Side-chain replacements in a minibinder against a YCII-related protein

The target is a YCII-related domain-containing protein from Pseudomonadota.

Target sequence: MYIINIAVNNNVTAEQQEKLFAEHVEWFKKYFQAGRFLMLGPFKDQANAGVIFAHTDSRAELDQILAEDCYYPNLADYEIREFEPKLIAANITEFAGK

Starting binder sequence: SEELDKAIAEAREAVKNAKTAEEALRAIILWVELNIEMTEQKLAQHLKENPGSTDPKVLAKAEQYVKSLERLSKTLGELKEELAAVIKANQ

Predicted structure:
Amino acid sequence: MYIINIAVNNNVTAEQQEKLFAEHVEWFKKYFQAGRFLMLGPFKDQANAGVIFAHTDSRAELDQILAEDCYYPNLADYEIREFEPKLIAANITEFAGK
Amino acid sequence: SEELDKAIAEAREAVKNAKTAEEALRAIILWVELNIEMTEQKLAQHLKENPGSTDPKVLAKAEQYVKSLERLSKTLGELKEELAAVIKANQ
């Protein structure tokens, strides 16, 4: 499983941001609906930044998915770490939007 | 340039159409390399337009391009290491 921190950087002008964010939303909805993104949302303490928890069969598949994001490669900073999910709470879906 | 913009668009399309890990990584690497070239051209043009400037806004924009090149270069190095590992695994 992967944790991905995405932060839009200074290469994006305010004029471009509304359209780019709409495209970004369509991208992460696509991969959420496909079962590749398991949980995602914006950081509350940093504007234009968020976190994705993803599962792919390989790192190369993840890189291909990230490359479809309109901010990739130079409009956002991507920080990727692989981890083993030791425990997942059975009631995790009760916290959507919280 | 129009030629570079076209090459970037073609590389982006190749990423979408890739069917193997090797094909995907090669296409992504090319796309990142073209973005480096584009960013280098933008930095060069900015410096040419502002020779010897000490204006904080001019300096900040130049620094933004340099930081972008540093990030892109790091991403490129990681992708090349991944490609090398994929190629070795397929031998």

Every structure and every effect described here comes from a computed prediction of the interface, and none is measured.

Problem: With the starting binder as the parent, what does asparagine in place of Arg71, on helix 3, do?

Solution: The predicted effect is negative, so the parent stays. Arg71 lies against target Asn9 and forms a salt bridge with target Asp77. Asparagine is shorter and uncharged, which may explain why the mutant cannot be placed reliably on the target.

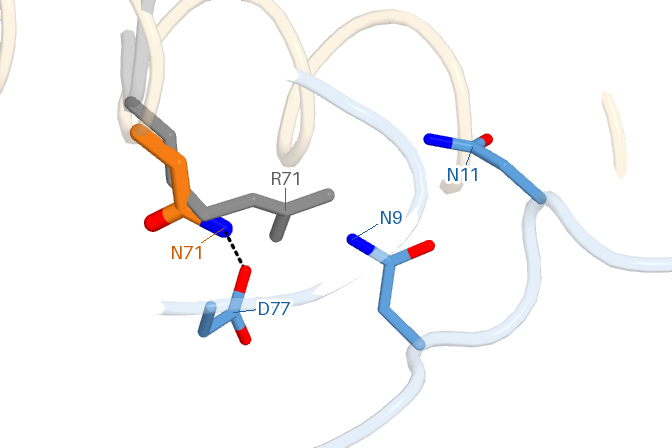
Asparagine in place of Arg71 near target Asn9, Asn11 and Asp77, with the old side chain gray, the new one orange and target residues blue. Only one of the repeated predictions is pictured each time, with dashes for its possible hydrogen bonds; a bond that most other predictions lack is treated as absent in the text.

Problem: What about histidine in place of Asn35, on the binder's helix 2?

Solution: This mutant outperforms in silico and becomes the parent. Both side chains touch target Pro73, but a flat imidazole may fit against the proline ring better than a small amide does.

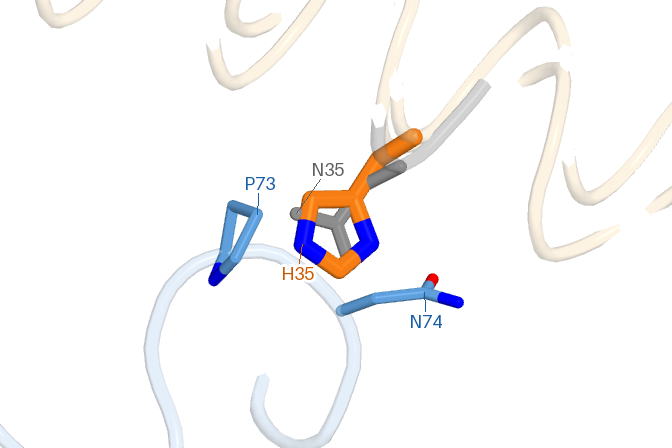
Histidine in place of Asn35, beside target Pro73 and Asn74.

Problem: How does the binder fare with tyrosines in place of Arg71 and Leu79, both on helix 3?

Solution: It is predicted to bind far worse, and both are dropped. In the parent, Arg71 pairs with target Asp77 and Leu79 rests against target Asp63. The mutant has no dependable pose; lost charge, added bulk or both could be responsible.

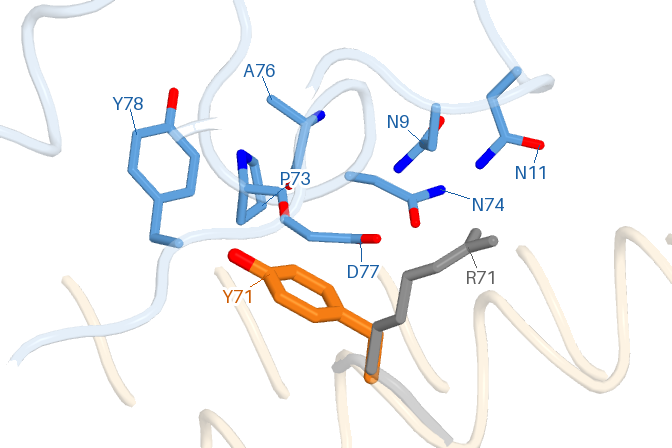
Tyrosine in place of Arg71, overlaid on the parent's pose near target Asn9, Asn74 and Asp77.

Problem: What follows from leucine in place of Glu82, on helix 3?

Solution: The replacement is predicted to be very harmful and is discarded. Glu82 lies against target Arg59, whose positive charge probably suits a carboxylate better than a hydrocarbon. Leucine's own contacts are uncertain.

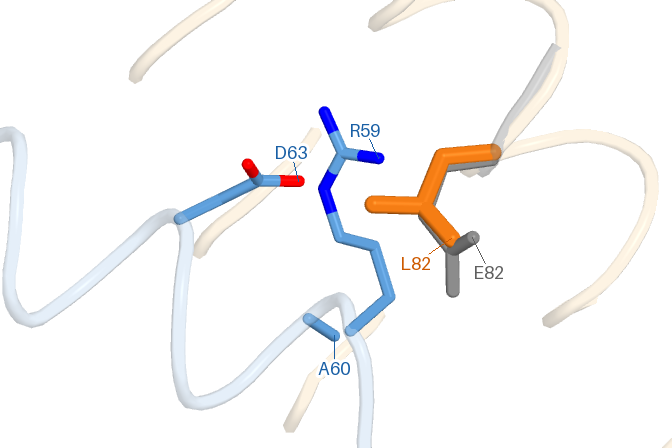
Leucine in place of Glu82, overlaid on the parent's pose near target Arg59, Ala60 and Asp63.

Problem: Suppose helix 3 carries histidine in place of Ser68 and methionine in place of Thr75. What happens?

Solution: A much weaker binder is expected, and the parent stands. Ser68 hydrogen-bonds to target Asn11, while Thr75 only grazes target Tyr72. The larger side chains may not fit, but the mutant's placement is unresolved and neither can be blamed alone.

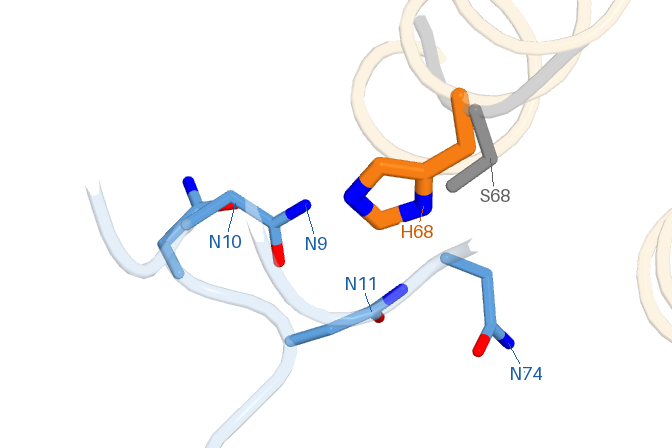
Histidine in place of Ser68, near target Asn9, Asn10, Asn11 and Asn74.

Problem: And serine in place of Val32 with isoleucine in place of His35, on helix 2?

Solution: The pair underperforms badly in silico and is set aside. Both parent residues meet target Pro73. A polar serine and a branched isoleucine may cover its ring poorly, though no trustworthy complex emerges to show this.

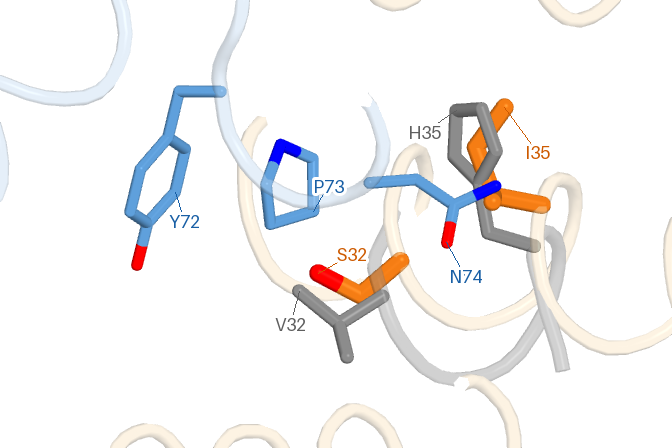
Serine in place of Val32 and isoleucine in place of His35, near target Tyr72, Pro73 and Asn74.

Problem: What does valine in place of Thr75, on helix 3, do by itself?

Solution: The predicted effect is strongly negative, so threonine stays. Exchanging a hydroxyl for a methyl keeps the shape, yet leaves the binding mode in doubt. Threonine's faint contact with target Tyr72 does not explain so large a loss.

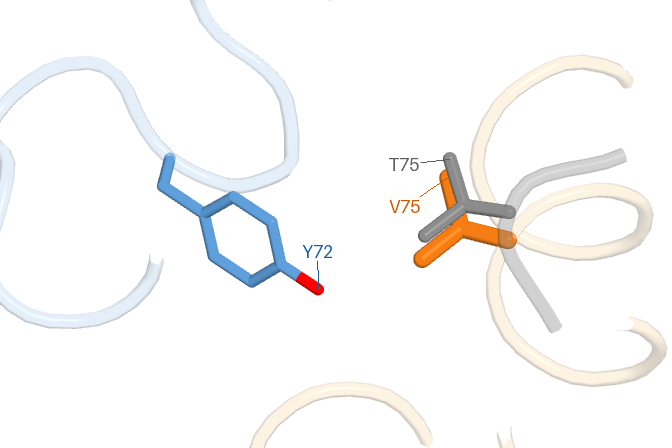
Valine in place of Thr75, beside target Tyr72.

Problem: How about phenylalanine in place of Leu25, on helix 2, with methionine in place of Leu79, on helix 3?

Solution: Predicted binding is far worse, and neither is kept. Both leucines touch target Asp63, and Leu25 also meets target Ala60. Their shape may matter here, although the mutant gives no firm structure to inspect.

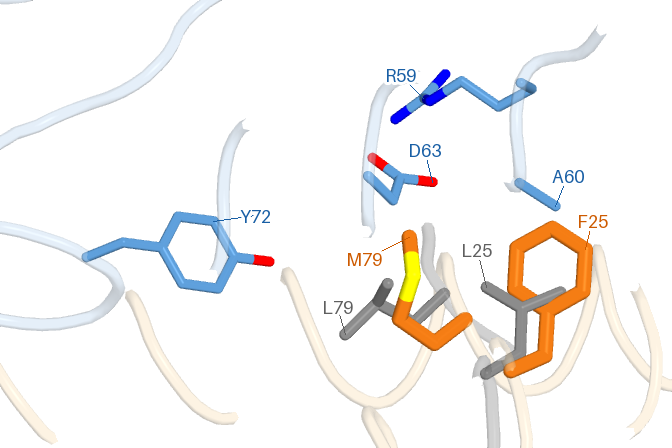
Phenylalanine in place of Leu25 and methionine in place of Leu79, near target Arg59, Ala60, Asp63 and Tyr72.

Problem: What comes of leucine in place of Val86, late in helix 3?

Solution: It is predicted to be very harmful and is rejected. Val86 has no consistent partner on the target and the mutant has no reliable placement, so contacts leave this unexplained.

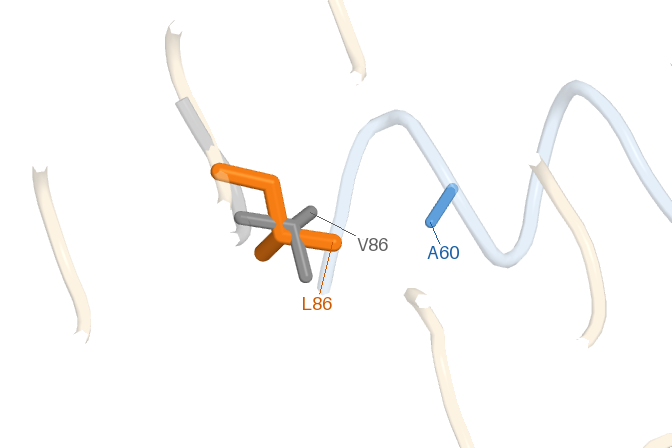
Leucine in place of Val86, with target Ala60.

Problem: What if the binder has serine in place of Ala18, in a loop, and threonine in place of Arg71?

Solution: This mutant is expected to be a far weaker binder and goes no further. Ala18 only brushes target Gln64, whereas Arg71 supplies the salt bridge to target Asp77. Losing that bridge is a plausible contributor, but the new contacts are unknown.

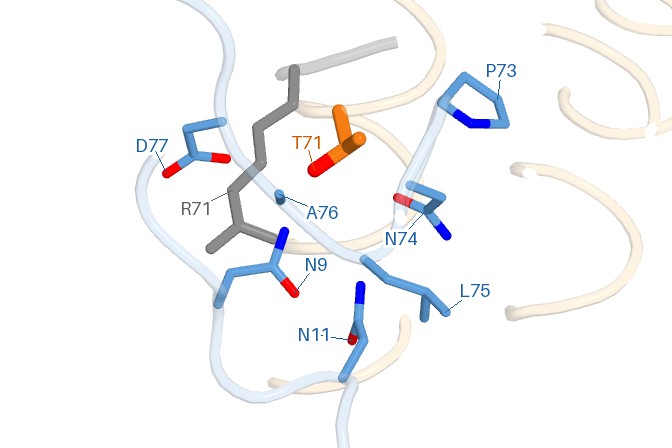
Threonine in place of Arg71, overlaid on the parent's pose near target Asn9, Asn74 and Asp77.

Problem: How does helix 2 take tyrosine in place of Ala24 and valine in place of His35?

Solution: The predicted effect is large and negative, leaving the parent unchanged. Ala24 sits against target Gln64, and His35 against target Pro73. Tyrosine may crowd the first site and valine underfill the second, but the modelled complex is too uncertain to tell.

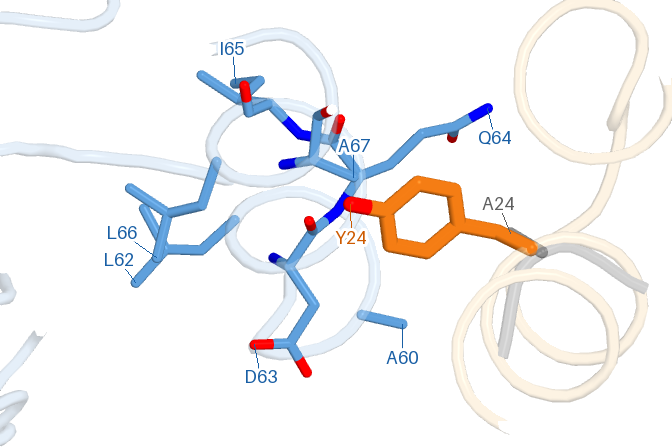
Tyrosine in place of Ala24, overlaid on the parent's pose near target Ala60, Asp63, Gln64 and Ala67.

Problem: What about phenylalanine in place of the binder's own Gln64, on helix 3?

Solution: The mutant greatly underperforms in silico and is dropped. The glutamine hydrogen-bonds to target Asn11 and the backbone of target Asn10. A phenyl ring can make neither bond, which may be why no convincing pose appears.

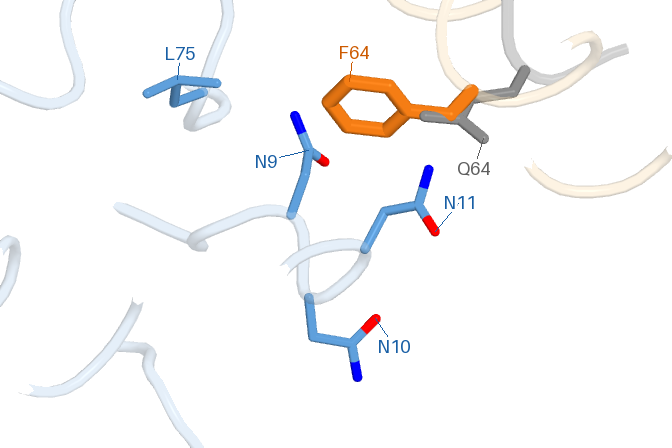
Phenylalanine in place of binder Gln64, near target Asn9, Asn10, Asn11 and Leu75.

Problem: What results from valine in place of Ala21, on helix 2, with arginine in place of Glu82?

Solution: Much weaker binding is predicted, so the parent remains. Ala21 hardly reaches target Ala60, while Glu82 adjoins target Arg59. Two neighbouring arginines could repel, though the mutant's geometry is unsettled and valine may contribute.

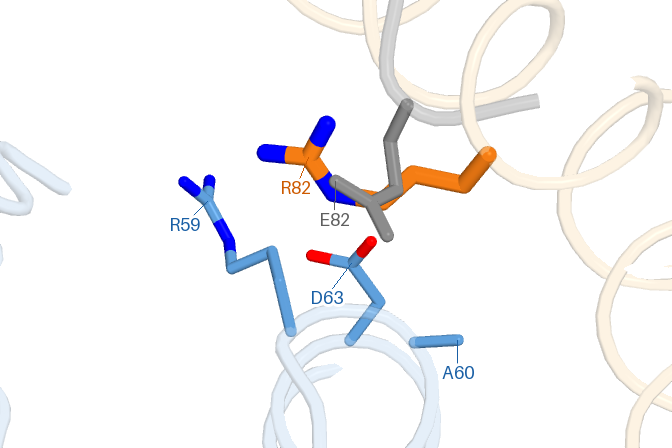
Arginine in place of Glu82, near target Arg59, Ala60 and Asp63.

Problem: How does lysine in place of Ile28, on helix 2, fare?

Solution: It is predicted to be very harmful and is not retained. Ile28 nestles among target Asp63, Ala67 and Tyr72. Lysine yields no credible arrangement, perhaps because partly burying its charge costs more than the nearby aspartate repays.

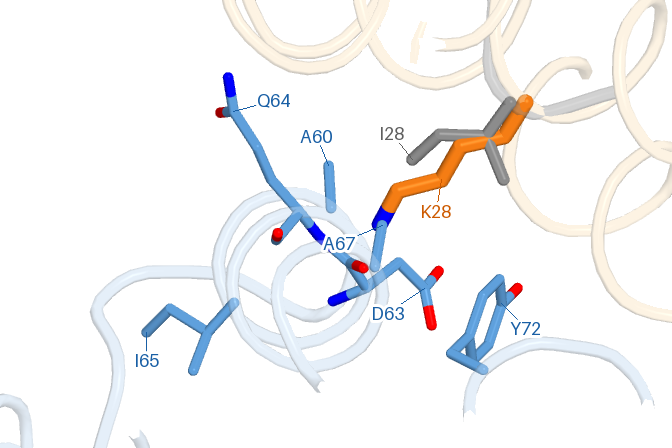
Lysine in place of Ile28, overlaid on the parent's pose near target Asp63, Ala67 and Tyr72.

Problem: What does serine in place of Thr75 do?

Solution: The mutant is predicted to bind far worse, and threonine is kept. Serine preserves the hydroxyl but loses the methyl, and the pose becomes doubtful. Together with the valine result, this suggests that both groups matter, for reasons the light touch on target Tyr72 does not reveal.

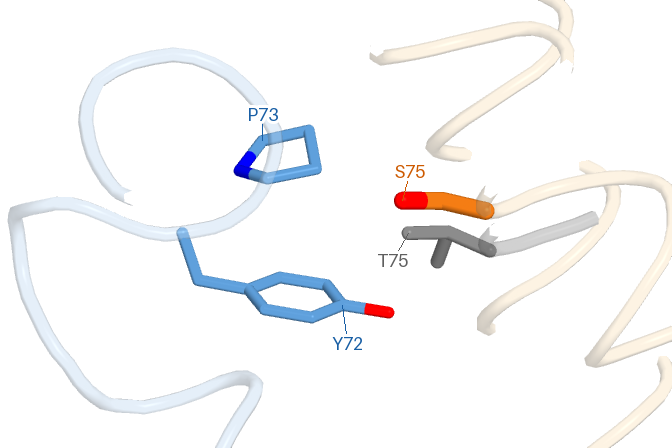
Serine in place of Thr75, near target Tyr72 and Pro73.

Problem: What happens with histidine in place of Trp31, on helix 2, and arginine in place of Lys74, on helix 3?

Solution: This mutant is expected to be a far stronger binder and becomes the parent. His31 keeps tryptophan's contacts with target Tyr72 and Pro73 but gives up target Ala67. Binder position 74 has no lasting target contact before or after.

Elsewhere, binder Arg71 leaves target Asn9, while helix 1 gains contacts: Arg12 hydrogen-bonds to the backbone of target Glu68, Lys16 lies against that glutamate, and Val15 meets target Ala67. The smaller ring may let helix 1 settle closer, but neither replacement is tested alone.

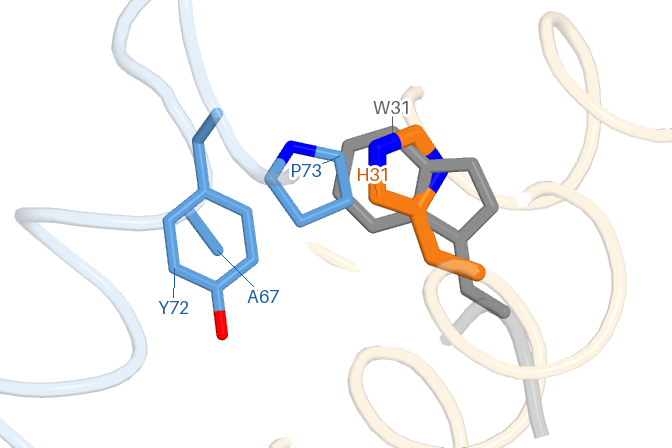
Histidine in place of Trp31, near target Ala67, Tyr72 and Pro73.

Problem: And valine in place of Ile28 with lysine in place of Arg71?

Solution: The pair is predicted to be about harmless, with no clear gain, so the parent stays. Valine keeps target Ala67 and Tyr72 but loses target Asp63 and Gln64, and binder His31 slips off target Pro73. Lysine packs less against target Asp77 yet preserves the salt bridge, suggesting that charge is the main requirement there.

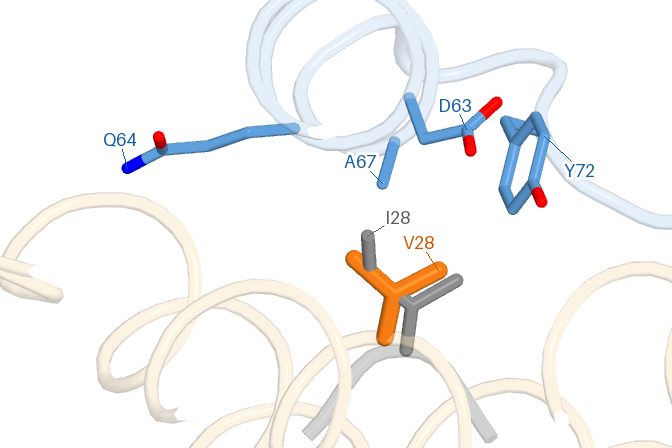
Valine in place of Ile28, near target Asp63, Gln64, Ala67 and Tyr72.

Problem: What is the effect of phenylalanine in place of Thr75?

Solution: It underperforms in silico and is discarded. Where threonine skims target Tyr72, the ring packs against both it and target Pro73. However, binder Val15, Ile28 and His31 lose target Ala67, Gln64 and Pro73, respectively, so the local gain seems to cost packing elsewhere.

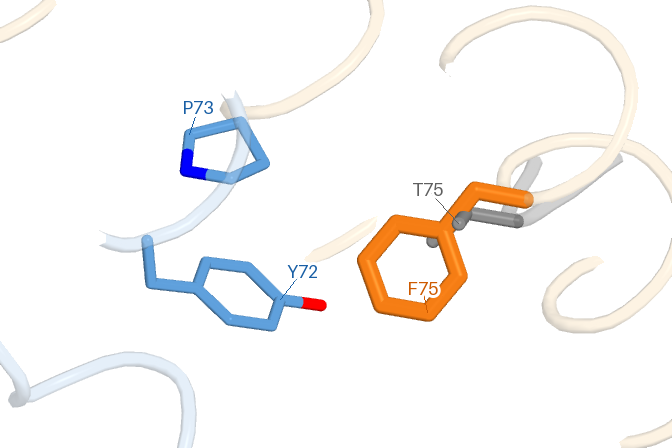
Phenylalanine in place of Thr75, beside target Tyr72 and Pro73.

Problem: How does leucine in place of Ile28 combine with threonine in place of Leu72, on the binder's helix 3?

Solution: The predicted effect is strongly negative, and neither is adopted. Leu28 retains target Asp63 and Tyr72 but loses target Gln64 and Ala67. Thr72 scarcely reaches target Pro73 and Asn74, which Leu72 covers. Binder Arg71 regains target Asn9, but binder Val15, His31 and Val32 all lose packing. The central fit appears to loosen, through either replacement or both.

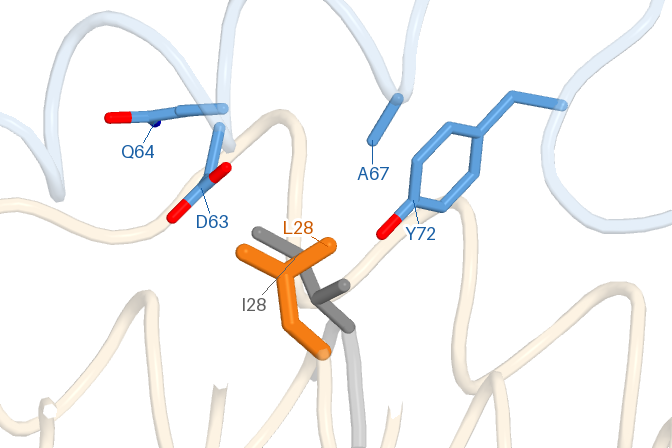
Leucine in place of Ile28, near target Asp63, Gln64, Ala67 and Tyr72.

The best design carries histidine in place of Trp31, histidine in place of Asn35 and arginine in place of Lys74. It is predicted to bind far better than the start, with a confidently modelled interface.

Final sequence: SEELDKAIAEAREAVKNAKTAEEALRAIILHVELHIEMTEQKLAQHLKENPGSTDPKVLAKAEQYVKSLERLSRTLGELKEELAAVIKANQ

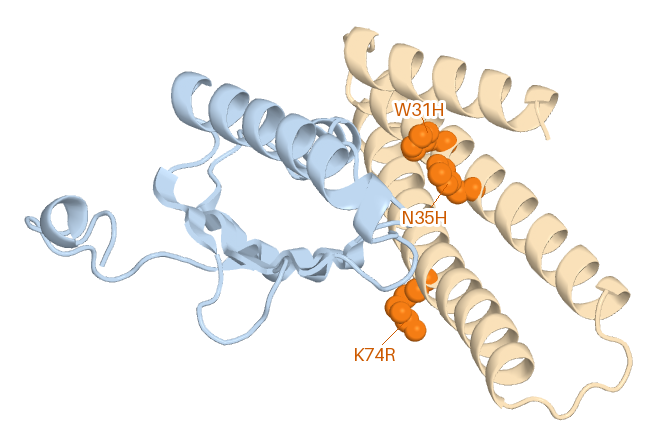
The final complex, with the target pale blue, the binder pale orange and the side chains that differ from the start as orange spheres.

What, then, does this target want? The predictions favor close packing around target Ala67, Tyr72 and Pro73, supplied by the binder's aliphatic Val15, Ile28, Val32 and Leu72 and the compact rings of His31 and His35. His35 helps on its own, whereas His31 is supported only alongside Arg74.

Around that centre, they favor polar partners on the binder: a positive charge at position 71 for target Asp77, hydrogen-bonding Gln64 and Ser68 for the target's loop at Asn10 and Asn11, glutamate at 82 beside target Arg59, and the long, basic Arg12 and Lys16 beside target Glu68.

They argue against neutralizing binder position 71, putting lysine at 28, or placing hydrophobic residues at 64 or 82. They also favor leaving binder Thr75 and Val86 alone, since even conservative replacements there are predicted to be very harmful despite little contact with the target.